Designing a minibinder against a cotton RNase H domain

The target is an RNase H type-1 domain-containing protein from Gossypium (cotton), possibly just one domain of it, and the binder has 70 residues. All structures here are models, and every verdict on binding is a prediction drawn from the modelled interface, not a measurement.

Target: MTHGEPLAGERTYLNTDGAVQMDSRAAVVGGVLRDKNGEWILGYNKYLGNCSILDAELWGILDGLKLIQRRGDAKVVIQSDSFEAVKAIHGSALKTSHSALIRRILRILSQENNWLLHYILREQNQSVDLIAKLTFGEMKIFN

Starting design: NIEKIILDVLSGRASKKEFKKYKPVLVLVLKKAQGKDKKSGIFEAKEVIKLVKENEPELEEALKEIEKKQ

Predicted structure:
Amino acid sequence: MTHGEPLAGERTYLNTDGAVQMDSRAAVVGGVLRDKNGEWILGYNKYLGNCSILDAELWGILDGLKLIQRRGDAKVVIQSDSFEAVKAIHGSALKTSHSALIRRILRILSQENNWLLHYILREQNQSVDLIAKLTFGEMKIFN
Amino acid sequence: NIEKIILDVLSGRASKKEFKKYKPVLVLVLKKAQGKDKKSGIFEAKEVIKLVKENEPELEEALKEIEKKQ
Repeated sequence: MTHGEPLAGERTYLNTDGAVQMDSRAAVVGGVLRDKNGEWILGYNKYLGNCSILDAELWGILDGLKLIQRRGDAKVVIQSDSFEAVKAIHGSALKTSHSALIRRILRILSQENNWLLHYILREQNQSVDLIAKLTFGEMKIFN
Repeated sequence: NIEKIILDVLSGRASKKEFKKYKPVLVLVLKKAQGKDKKSGIFEAKEVIKLVKENEPELEEALKEIEKKQ
């Protein structure tokens, strides 16, 4: 049940992703911010170096939250295709987590009344995955 | 219209099939937006639109190659 539904103002949507390249174990993150009509506002990406897939997903969320916080967006739906990351942030595992990333994410979310975190299917996150993977430097242009 | 195609895909209005089809054109635009810093970037919609307009001939040629392979 949604409590405290956002006011009739502009709502934005932040989609995030983290990915780990199998052979190098290099991790990357990406995100896309869209307006209330689904129109693209901005994208971001970052090469992380080596970390777990869960940490990559969490970094993708955290970097996105910091970006929208600096922008001053009042009503945001944050969407991640990592069920594990969303569950870790939302769920009863909070008390058992010693992850600094999760604590930083929760601190930001607690400061923002109209920010909601949801899980989405990976198939709904294809453009974000592409944006993140640009920092691998391996994408090819077809001809 | 190539600008509309790119914005539709980035805005999530494209099907899985359309995304795969137009991905090479999208990659071309996004690599230009990424610029010299291959390790990180923030790129806004109006900068991407500007790049599409500035590179329209190259992007249209890439689109024609995709359509030939259909």

The binder's short strand and flanking residues pair, backbone to backbone, with the target strand running from I41 to Y47. Binder helix 2 lies against the target helix bearing L130 and L134, while helix 1 and the following loop meet target R34, E39 and W40. Each mutant is made from, and compared with, the best design so far, called the template. All changes are in the binder.

Problem. F19 in helix 2 rests against target Q126, S127 and L130, S40 in the strand against target K46, and A45 in helix 3 against target W40 and I41. Is complex formation predicted to be favoured or disfavoured by F19→Q + S40→N + A45→R?

Solution. Neither; the template stays. R45 adds a salt bridge to target E39 and a hydrogen bond to the target W40 backbone, but Q19 and N40 only graze the target. Gains and losses may cancel.

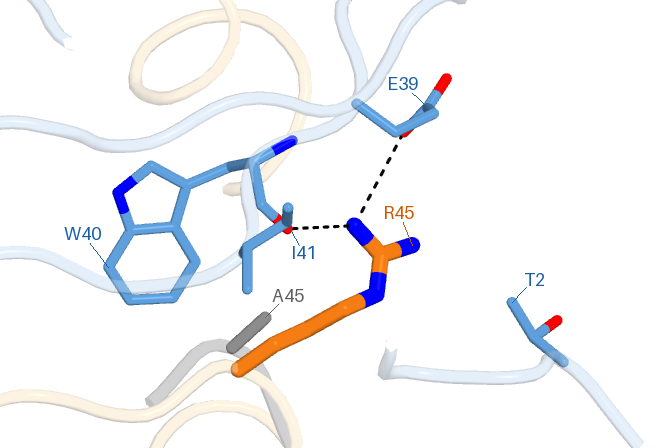
A45→R beside target E39, W40 and I41, with the old side chain gray, the new one orange and target residues blue. These views use one predicted model apiece and draw its polar contacts as dashes; some don't hold up in repeat predictions, and the text doesn't count them.

Problem. Q34 in helix 2 hydrogen-bonds to target N45. What does Q34→G do to the computed strength of the complex?

Solution. It weakens it. G34 makes no lasting contact. The missing side chain is a likely cause, and glycine may also loosen the helix.

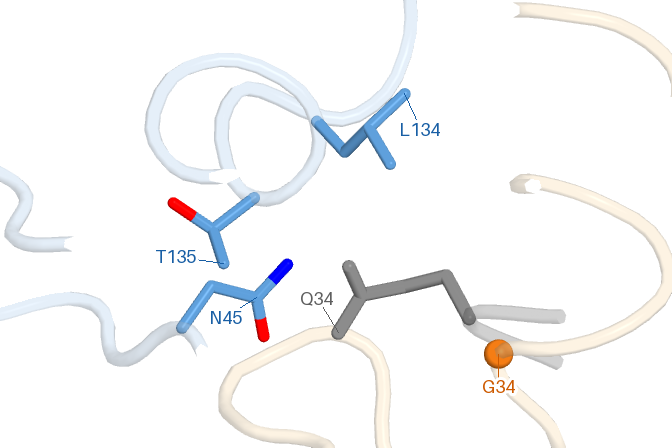
Q34→G with target N45, L134 and T135.

Problem. In helix 2, V27 touches target L130 and I141, while L28 has no regular partner. Strand residue F43 nestles among target W40, G43, N45 and I131. Rate V27→E + L28→I + F43→W as positive, negative or null for predicted affinity.

Solution. Negative, most likely. W43 keeps the same partners and I28 stays free, but E27 loses target I141. A charge on this hydrophobic patch may be costly, though the larger ring could share the blame.

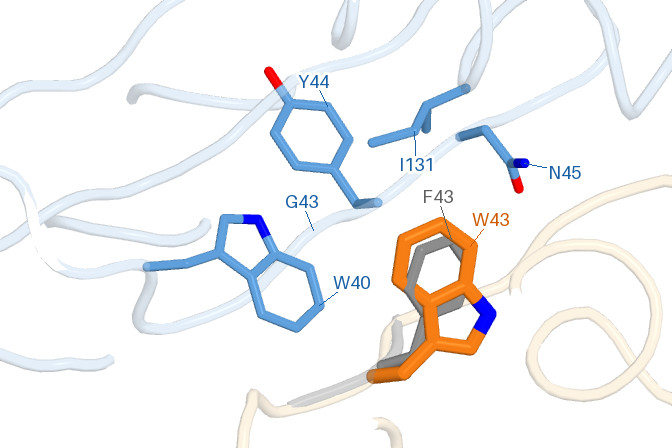
F43→W with target W40, G43, Y44, N45 and I131.

Problem. Loop residue R13 forms a salt bridge with target E39, L28 is unengaged, and G41 in the strand hydrogen-bonds through its backbone to target N45. Is R13→K + L28→I + G41→S expected to enhance binding?

Solution. No, predicted binding is about the same, and the template stays. K13 keeps the salt bridge and S41 the backbone bonds, which may explain the tolerance. The target contacts of V27 and Q34 lapse without evident cost.

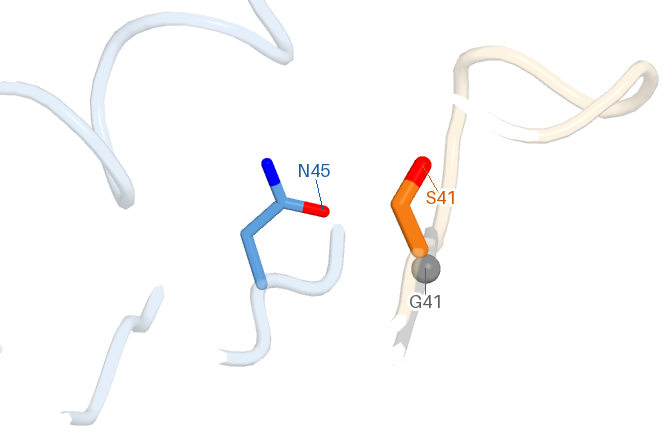
G41→S with target N45.

Problem. K31 in helix 2 hydrogen-bonds to the backbone of target M139, while E65 and K69 in helix 3 have no steady partners. If we swap in K31→R + E65→Q + K69→R, does the modelled binder hold on any differently?

Solution. Not really, so the template stands. R31 trades the hydrogen bond for packing against target L134, apparently an even exchange. Q65 and R69 remain uninvolved.

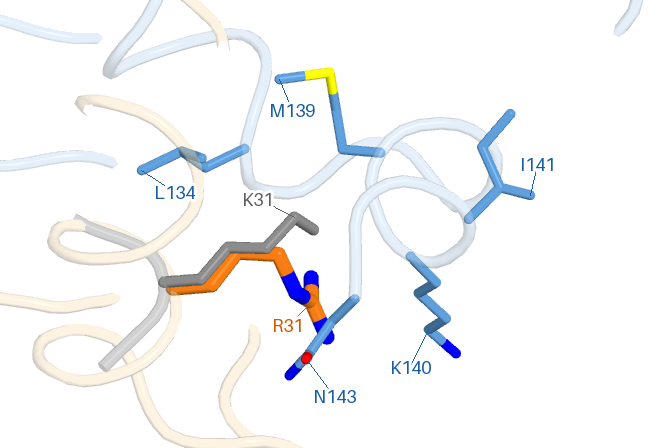
K31→R with target L134, M139, K140 and I141.

Problem. S11 in helix 1 touches target E39 and hydrogen-bonds to target R34 and W40. V27 contacts target L130 and I141, and loop residue K39 lies against target Y47, pairing with its backbone. Do the models favour or disfavour complex formation with S11→R + V27→T + K39→D?

Solution. They disfavour it. D39 retains the pairing. R11 gains a salt bridge to target E39 but gives up serine's hydrogen bonds, and T27 only skims target L130 and L134. Either loss could outweigh the new bridge.

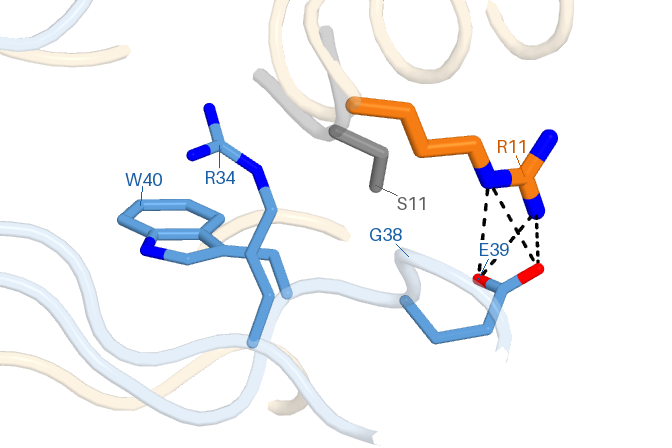
S11→R with target R34, G38, E39 and W40.

Problem. V9 in helix 1 brushes target S127, F19 covers target Q126, S127 and L130, and K31 bonds to the target M139 backbone. What does V9→H + F19→S + K31→L do to the predicted strength of the complex?

Solution. It strengthens it, and this mutant becomes the template. H9 settles against target S127 and L31 against target L134, while S19 leaves the interface. F43 gains target Y44 and loses target W40. Histidine's reach and leucine's hydrophobic fit are both plausible contributors, but this mutant cannot separate them.

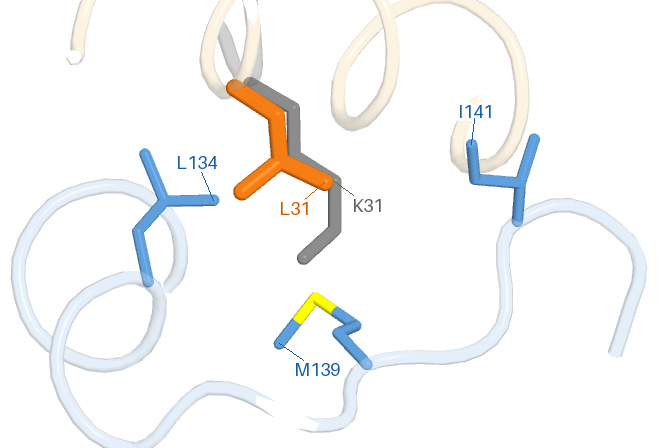
K31→L with target L134, M139 and I141.

Problem. Strand residue E44 lightly touches target W40, I41 and L42. Rate E44→M as positive, negative or null for predicted affinity.

Solution. Strongly negative, most likely. The mutant cannot be placed reliably on the target. Such faint original contacts do not explain so large an effect.

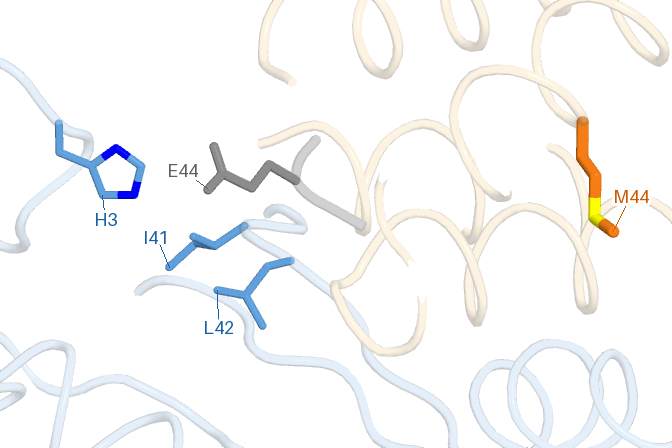
E44→M laid onto the earlier design's pose, with target H3, I41 and L42.

Problem. Loop residue G12 grazes target R34, K23 in helix 2 grazes target L130, and K39 pairs with target Y47. Is G12→M + K23→E + K39→I expected to enhance binding?

Solution. No, predicted binding falls sharply. The binder shifts: E23 forms a salt bridge with target R34, and binder I2 and I5 move onto target L130. M12 finds no partner, I39 loses the pairing, and H9 and L10 lose their holds. The new arrangement seems a poor substitute, but which change causes it is unclear.

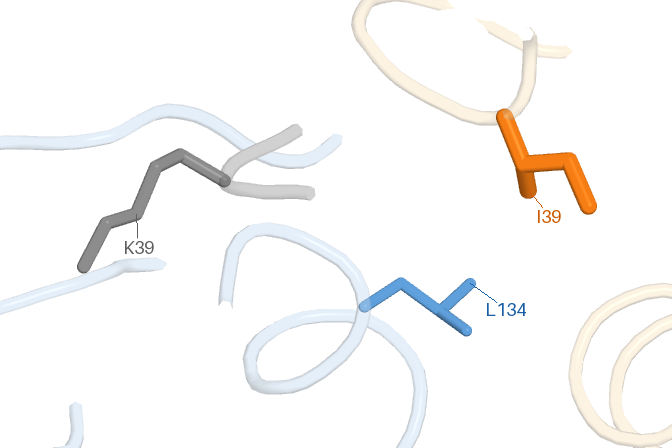
K39→I with target L134, the old binder laid onto the new pose.

Problem. Q34 still hydrogen-bonds to target N45. If we swap in Q34→D, does the modelled binder hold on any differently?

Solution. Yes, it holds much less well. D34 scarcely reaches target N45. Like glycine, aspartate is shorter than glutamine and poorer in a helix, and it adds a charge. Those features may matter beyond the hydrogen bond, which lapsed harmlessly in an earlier mutant.

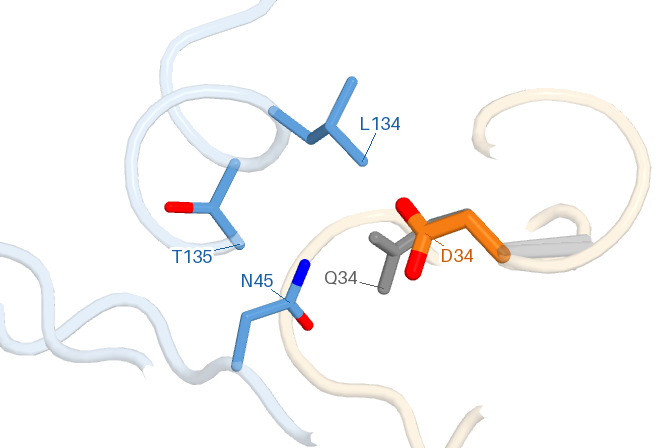
Q34→D with target N45, L134 and T135.

Problem. I6 in helix 1 brushes target W40, and V48 in helix 3 leans on it. F43 contacts target G43, Y44, N45 and L134. Is complex formation predicted to be favoured or disfavoured by I6→F + F43→Y + V48→I?

Solution. Strongly disfavoured. All three new side chains meet target W40, and Y43 hydrogen-bonds to target N45. However, S11 loses hydrogen bonds and V27 loses target L130. Added bulk around the target tryptophan may push other contacts apart.

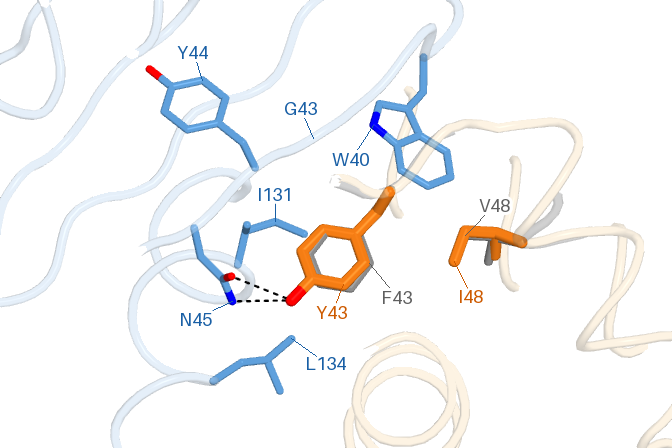
F43→Y + V48→I with target W40, G43, Y44, N45, I131 and L134.

Problem. K16 in helix 2 touches target Q126, F43 lies along the target strand, and E44 skims target W40, I41 and L42. What does K16→M + F43→K + E44→Q do to the computed strength of the complex?

Solution. It weakens it greatly, leaving no dependable binding arrangement. Putting a charge in the aromatic ring's place is a plausible cause, but replacing E44 alone has already had a similar effect.

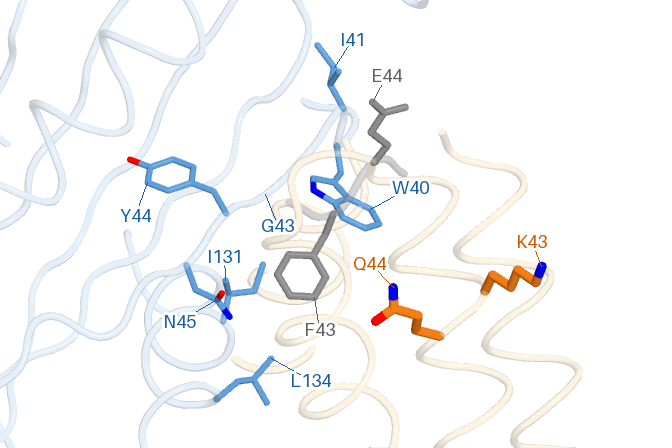
F43→K + E44→Q laid onto the earlier design's pose, with target W40, I41, G43, Y44, N45, I131 and L134.

Problem. H9 sits against target S127. Rate H9→I as positive, negative or null for predicted affinity.

Solution. Negative, most likely. I9 makes only glancing contact, as the original valine did, and binder L30 loses target L130, although K23 and F43 regain contacts. Histidine's polar ring seems to suit the target serine better than a branched hydrocarbon.

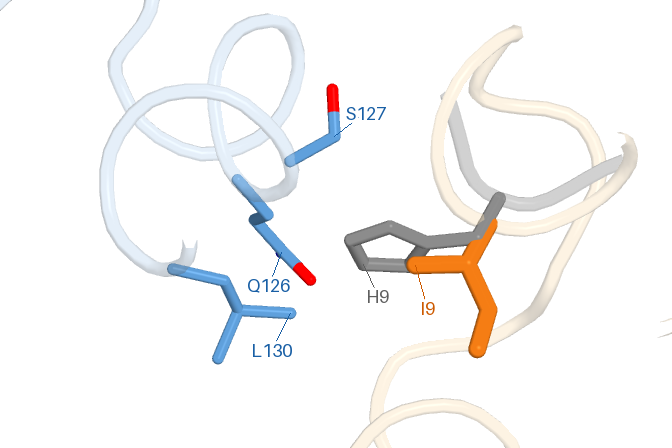
H9→I with target Q126, S127 and L130.

Problem. A62 in helix 3 makes no lasting target contact. Is A62→V expected to enhance binding?

Solution. Yes, predicted binding improves, and this mutant becomes the template. V62 reaches target F142, and F43 regains target W40. The slightly larger hydrophobic side chain probably extends the interface onto the target's aromatic ring.

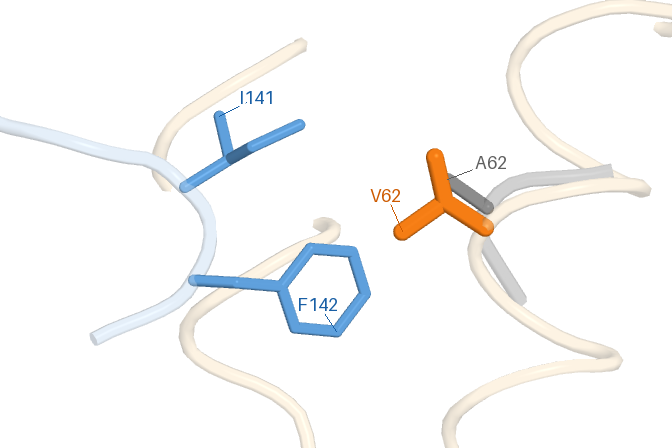
A62→V with target I141 and F142.

Problem. In helix 2, K23 brushes target L130 and M139, and L26 rests on target L130. A45 fits against target W40 and I41. If we swap in K23→N + L26→F + A45→M, does the modelled binder hold on any differently?

Solution. Yes, its hold is far weaker. N23 and F26 still meet target L130, but M45 loses side-chain packing with target I41. H9 leaves target S127, and S11 loses its bond to target R34. The added bulk may displace helix 1, although position 45 has accepted arginine in another combination.

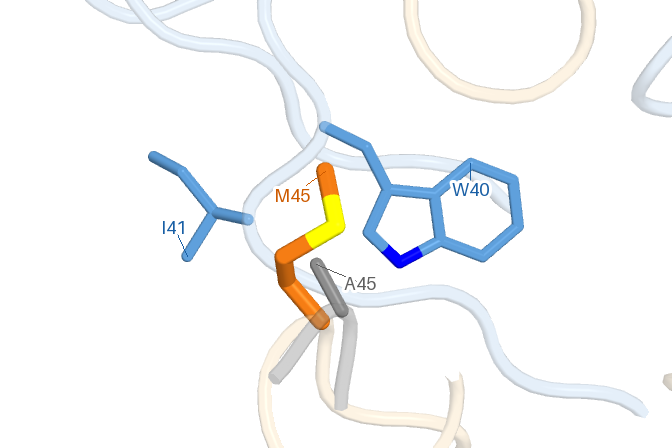
A45→M with target W40 and I41.

Problem. R13 forms a salt bridge with target E39. Do the models favour or disfavour complex formation with R13→A?

Solution. They strongly disfavour it. A13 touches nothing consistently, and hydrogen bonds from H9 to target S127 and from S11 to target W40 also disappear. Since lysine was tolerated here, a long, positively charged side chain probably anchors this region.

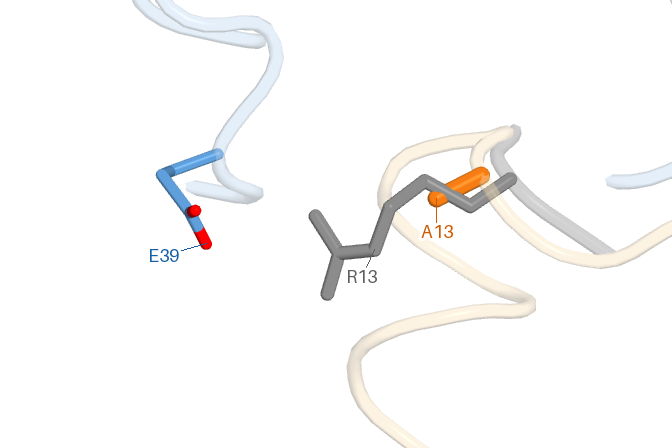
R13→A with target E39.

The best design overall carries V9→H + F19→S + K31→L + A62→V. It is predicted to bind better than the start, with a confidently modelled interface.

Final design: NIEKIILDHLSGRASKKESKKYKPVLVLVLLKAQGKDKKSGIFEAKEVIKLVKENEPELEEVLKEIEKKQ

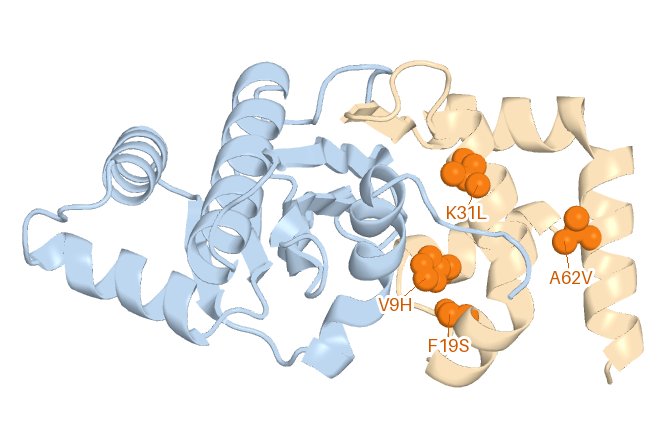
The whole final complex, with the target pale blue, the binder pale orange and side chains that differ from the start shown as orange spheres.

For this target, the predictions favour backbone pairing from binder K39, G41, F43 and A45 along the target strand, with phenylalanine at 43. Hydrophobic binder side chains at 24, 26, 27, 30 and 31 cover target L130, L134, I141 and F142, and valine at 62 extends that cover, while L10 and V48 rest against target W40. The favoured polar partners are histidine at 9 for target S127, a positive charge at 13 for target E39, and glutamine at 34 for target N45. Serine at 11 supports the region around target R34 and W40, whereas the ring at 19 appears dispensable.

The predictions argue against shortening 13 or 34, putting isoleucine at 9, or replacing E44, though that last effect is unexplained. Less firmly, because these changes came in groups, they discourage polar residues at 27, substitutions at 43 and extra hydrophobic bulk around target W40.